Side chain changes in a nanobody against glutamate 5-kinase

The target is bacterial glutamate 5-kinase, possibly just one domain of it: MNTQKAKRIVVKVGSSLVTNNGEGLDRAAIGMWAEQMAALLASGHEVLMVSSGAIAEGMQRLGWSKRPTEIHQLQAAAAVGQMGLVQVYESCFARFNLRSAQVLLTNADLAHAERNANAKATLDTLLKLGVVPIINENDTVVTDEIKFGDNDSLAALVTNLIHADLLVILTDQGGLFTADPRQDASATLLSDATAGDPALEKMAGGAASELSKGGMLTKVLAAKVAAQTGAATVIASGREPQVLTRLMSGEKIGTCLTAA

The starting binder is a nanobody: EVQLLESGGGEVQPGGSLRLSCAASGFTFSDDLMSWYRQAPGKQREWVSTITISGLTVYAESVKGRFTISRDNAKNTLYLQMSSLRAEDTAVYYCAKFIFNFRGRAGDGFAYWGQGTLVTVKP

Every structure and every shift in binding described here comes from computation, not measurement. Residues are numbered sequentially along each chain.

The nanobody sits on a largely helical surface. Its Leu33, Thr50 and Phe98 cover a patch formed by target Ala38, Ala39 and Ala42. In CDR2, Thr52 and Ser54 hydrogen bond to target Glu35, while CDR3's Phe100 rests against target loop residues Asn97 and Leu98. Each candidate changes the binder and is compared with the reference, the best design so far.

Problem: What does tryptophan in place of Phe98 do?

Solution: Predicted binding is reduced, so phenylalanine stays. Its ring rests on target Ala42, where a larger one may not fit, though the candidate cannot be placed reliably enough to tell.

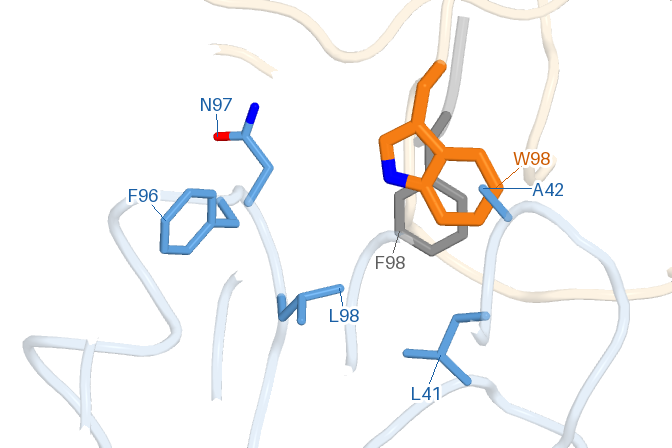
Tryptophan (orange) in place of Phe98 (gray), with target residues including Leu41, Ala42 and Leu98 in blue. Each close-up shows one of several predicted models, with close polar atoms joined by dashes; only those that persist from model to model count as bonds in the text.

Problem: How does asparagine fare in place of both Asp32 and Ile53?

Solution: The candidate ranks higher and becomes the reference. Position 32, in CDR1, still hydrogen bonds to target Asn97, and position 53, in CDR2, still meets target Phe96. Framework Glu61 gains a hydrogen bond to target Gln4. Neither change can be credited alone.

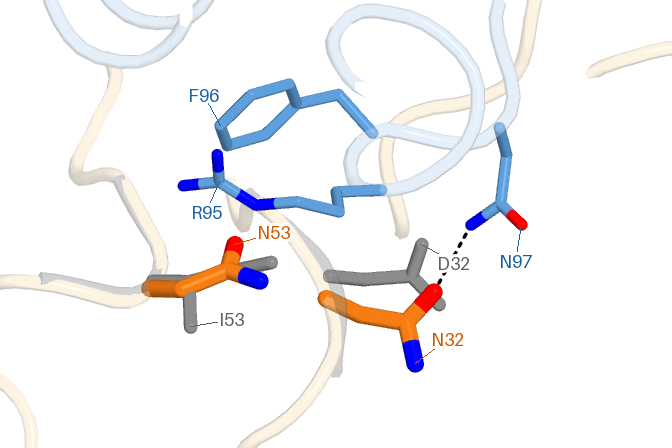
Asparagines in place of Asp32 and Ile53, with target Arg95, Phe96 and Asn97.

Problem: What about tryptophan in place of Leu56?

Solution: Predicted affinity is far lower, and leucine is kept. This CDR2 side chain lies against target Gln36, Gln242 and Thr245. Tryptophan yields no dependable pose, perhaps because its rigid rings cannot settle among them.

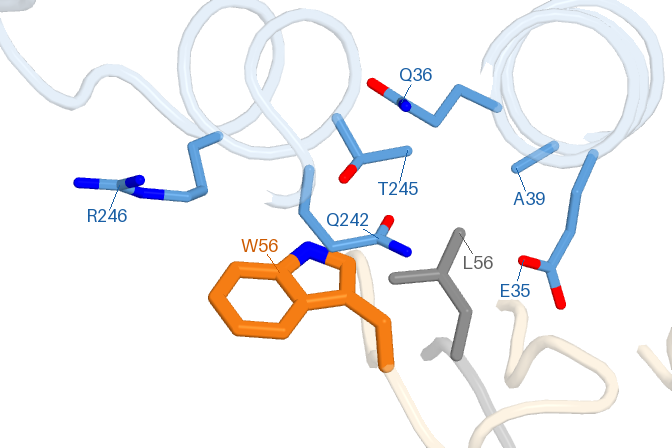
Tryptophan in place of Leu56, with target Gln36, Gln242 and Thr245.

Problem: What follows from aspartate in place of Gly107?

Solution: Predicted binding is essentially unchanged, and the reference stands. Neither residue makes lasting contact with the target from this CDR3 position.

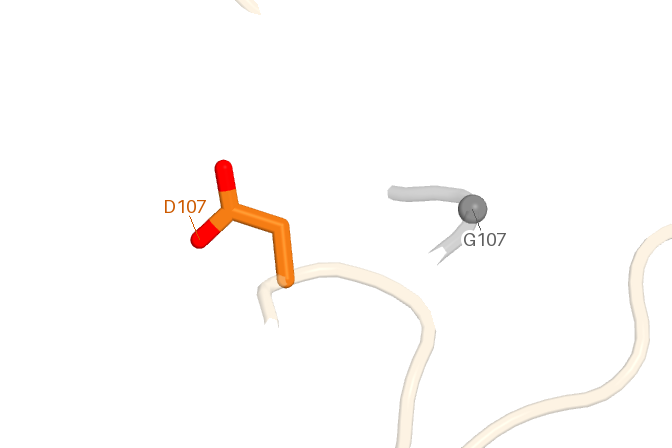
Aspartate in place of Gly107, with the old binder overlaid on the new pose.

Problem: How does asparagine in place of Phe98 compare?

Solution: Predicted binding is improved, and the change is kept. In the reference, phenylalanine touches target Leu41, Ala42 and Leu98, whereas asparagine retains only Ala42. However, binder Phe100 now reaches that alanine too, and binder Asn101 meets target Arg99. A smaller residue may let CDR3 settle better.

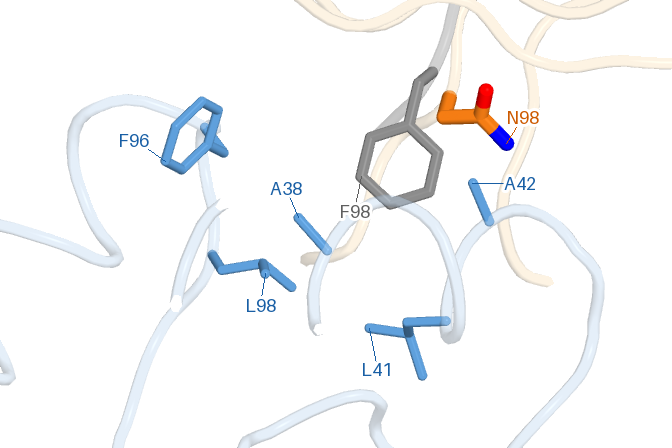
Asparagine in place of Phe98, with target Leu41, Ala42 and Leu98.

Problem: On this reference, what does aspartate in place of Gly107 do?

Solution: This time the candidate ranks lower, so glycine remains. The position still has no stable target contact, but the pose moves and binder Phe110 leaves target Gly130. This version of the loop may depend more on glycine's flexibility.

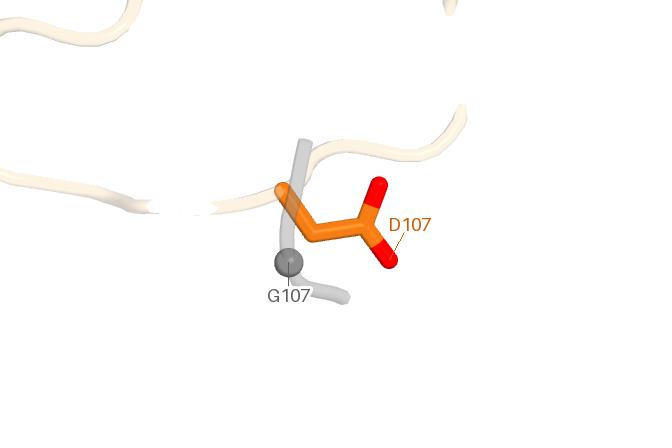
Aspartate in place of Gly107, with the earlier binder superimposed on the new pose.

Problem: What happens with valine in place of Phe102?

Solution: Predicted affinity is lower, and the change is dropped. The CDR3 phenylalanine only grazes target Leu129, yet with valine that touch disappears and the binder shifts. Despite some new contacts, it loses packing against target Arg99, Gly130 and Thr245, suggesting that the ring helps position the loop.

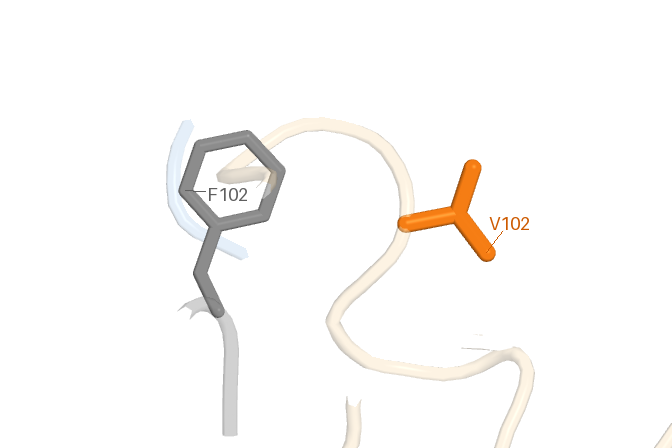
Valine in place of Phe102, with the old binder overlaid on the new pose.

Problem: What about tyrosine in place of Phe102, with lysine in place of Arg103?

Solution: The pair ranks about level with the reference and is not adopted. Tyrosine leans more fully on target Leu129, but binder Asn101 loses target Arg99, possibly offsetting that gain. Position 103 has no regular partner either way.

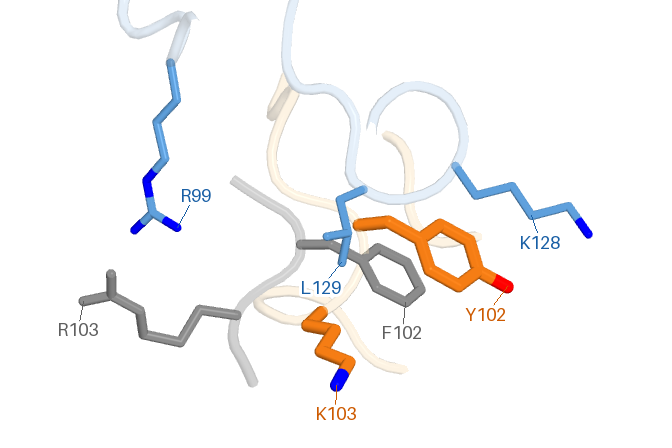
Tyrosine and lysine in place of Phe102 and Arg103, with target Arg99, Lys128 and Leu129.

Problem: How do phenylalanine in place of Leu33 and glycine in place of Leu56 fare together?

Solution: Predicted binding is sharply reduced, so both leucines stay. Binder Leu33 sits against target Ala38 and Phe96, and binder Leu56 against target Gln242 and Thr245. With no trustworthy pose for the candidate, crowding at one site and lost packing at the other are both plausible.

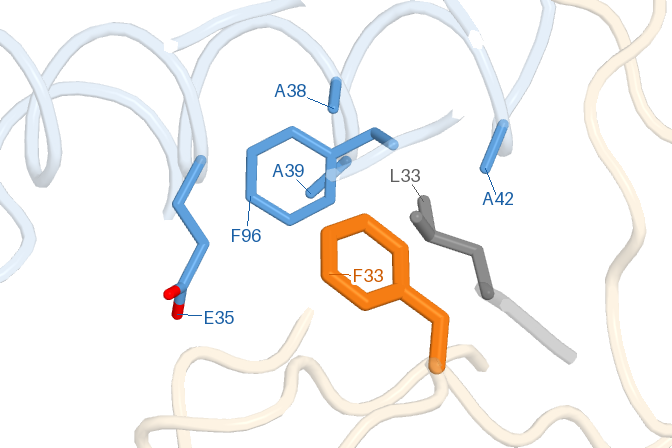
Phenylalanine in place of Leu33, with target Glu35, Ala38 and Phe96.

Problem: What comes of valine in place of Ser35 plus aspartate in place of Arg103?

Solution: The candidate ranks far lower and is set aside. Valine, like serine, only brushes target Ala42 from CDR1, and aspartate just reaches target Lys128. CDR3 gains a contact with target Ala42 but loses those with target Arg99 and Gly130. These modest differences do not explain so large a drop.

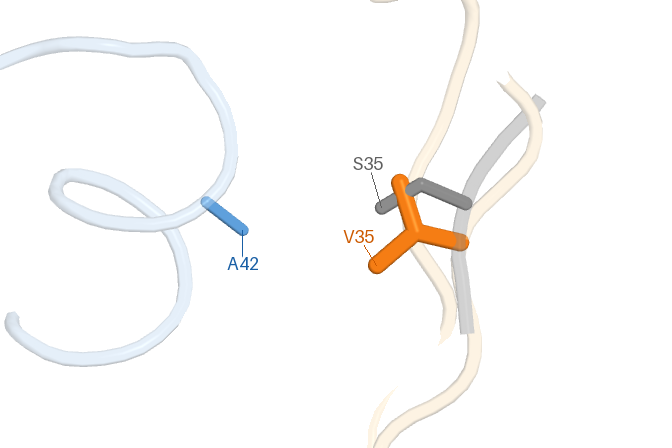
Valine in place of Ser35, with target Ala42.

Problem: What does methionine in place of Asn98 do?

Solution: Predicted affinity is higher, making this the reference. Both residues touch target Ala42, but nonpolar methionine probably suits its methyl group better. Hydrogen bonds form from the binder's Ser54 backbone to target Glu35 and from binder Glu61 to target Gln4, while binder Tyr37 loses its bond to the backbone of target Ala42.

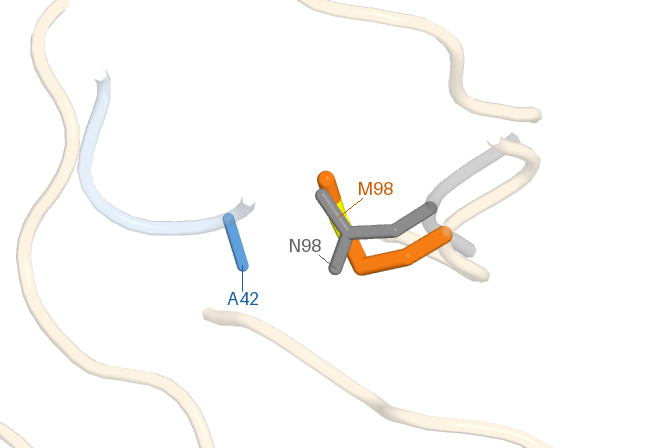
Methionine in place of Asn98, with target Ala42.

Problem: How does phenylalanine in place of Leu33 fare alone?

Solution: Predicted binding is greatly reduced, and leucine stays. The ring adds contacts with target Glu35 and Ala39, but binder Asn32 loses its hydrogen bond to target Asn97, and binder Asn53 loses both its bond to the target's Arg95 backbone and its packing against target Phe96. The extra bulk seems to pry these neighbours away.

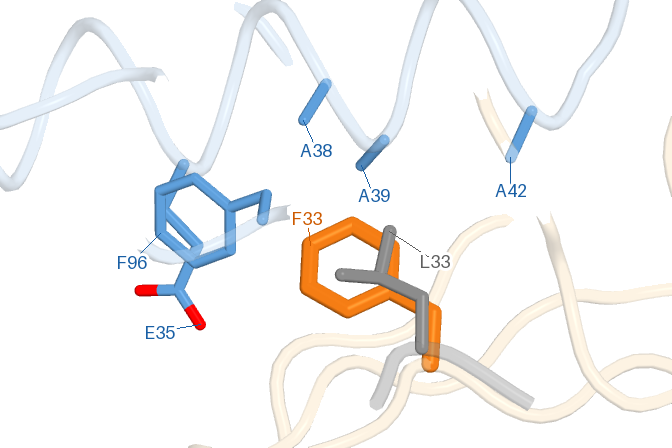
Phenylalanine in place of Leu33, with target Glu35, Ala38, Ala39 and Phe96.

Problem: What about glutamine in place of Asp31, with valine in place of Met98?

Solution: Predicted binding is improved, and both changes carry forward. Glutamine, in CDR1, skims target Asn97 as aspartate does, but no longer target Arg95. Valine keeps the contact with target Ala42. Such similar contacts reveal neither the cause nor which change is responsible.

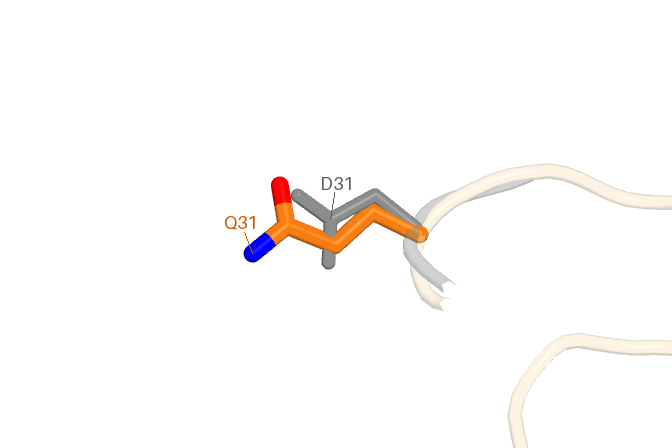
Glutamine in place of Asp31 on the binder.

Problem: What happens with valine in place of Thr50?

Solution: Predicted affinity is about the same, so threonine remains. The similarly shaped valine keeps target Ala42 and adds target Ala39, which binder Val58 gives up. The hydroxyl appears dispensable at this CDR2 position.

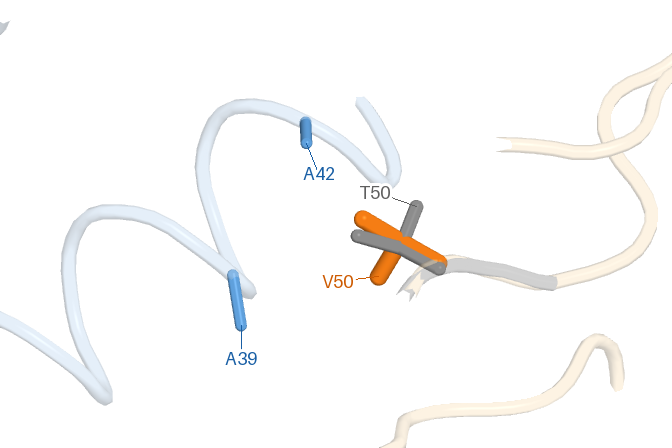
Valine in place of Thr50, with target Ala39 and Ala42.

Problem: And histidine in place of Thr50?

Solution: This candidate ranks far lower and is discarded. Threonine sits directly against target Ala42, while histidine gives no convincing pose. There is probably too little room for a ring so close to the helix.

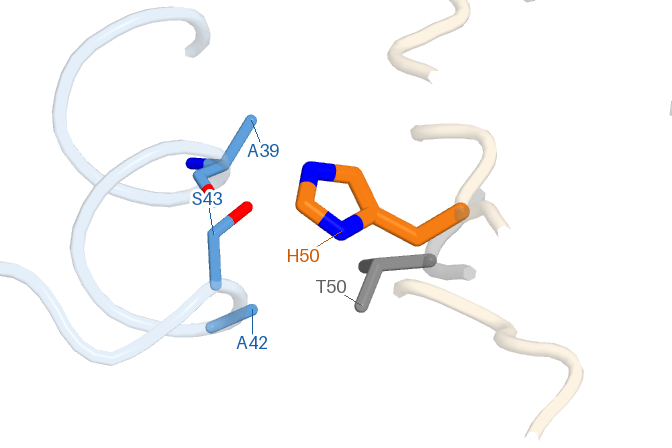
Histidine in place of Thr50, with target Ala39, Ala42 and Ser43.

Problem: How does histidine in place of Gln31 compare?

Solution: Predicted binding is effectively unchanged, and glutamine stays. A glancing contact with target Asn97 becomes a hydrogen bond from the binder's backbone, which apparently adds little.

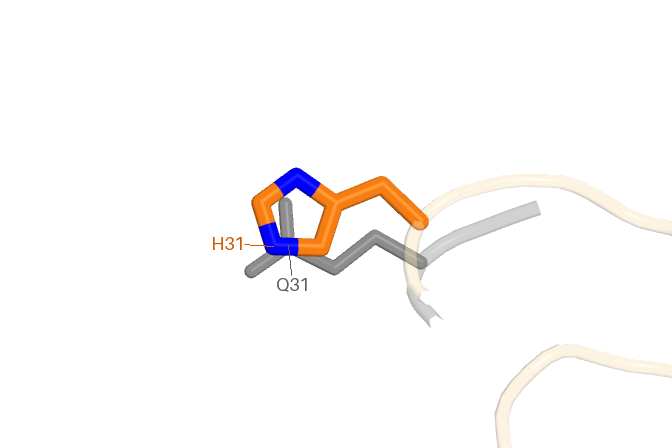
Histidine in place of Gln31 on the binder.

The best design overall carries glutamine in place of Asp31, asparagines in place of Asp32 and Ile53, and valine in place of Phe98. It ranks far higher than the start, and its interface is predicted with confidence.

Its sequence is: EVQLLESGGGEVQPGGSLRLSCAASGFTFSQNLMSWYRQAPGKQREWVSTITNSGLTVYAESVKGRFTISRDNAKNTLYLQMSSLRAEDTAVYYCAKVIFNFRGRAGDGFAYWGQGTLVTVKP

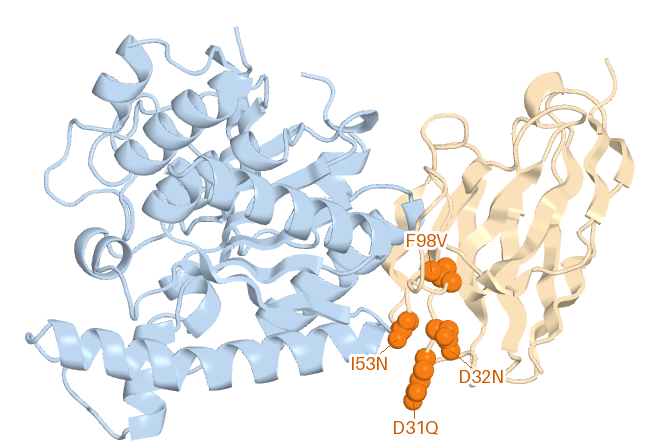
The final complex, with the target pale blue, the binder pale orange and side chains that differ from the start as orange spheres.

Against this target, the predictions favor modest side chains over the helix bearing Ala38, Ala39 and Ala42. On the binder, that means leucine at 33, threonine or valine at 50, and a nonaromatic residue at 98, preferably nonpolar. Methionine is supported there by a single change, valine only as part of a pair. Binder Trp47, Leu56, Val58 and Phe100 supply the surrounding nonpolar packing.

The favored design borders this patch with hydrogen bonds. Binder Thr52 and Ser54 offer hydroxyls to target Glu35, binder Asn32 pairs with target Asn97, and binder Asn53 reaches the backbone of target Arg95. Framework Glu61 and Lys64 add bonds to the target's Gln4 and Ser249 backbone, respectively.

The predictions also favor keeping an aromatic residue at binder position 102 and glycine at 107, although they make little or no target contact. Above all, they argue against rings at binder positions 33, 50, 56 and 98, where extra bulk appears to disturb more than it adds.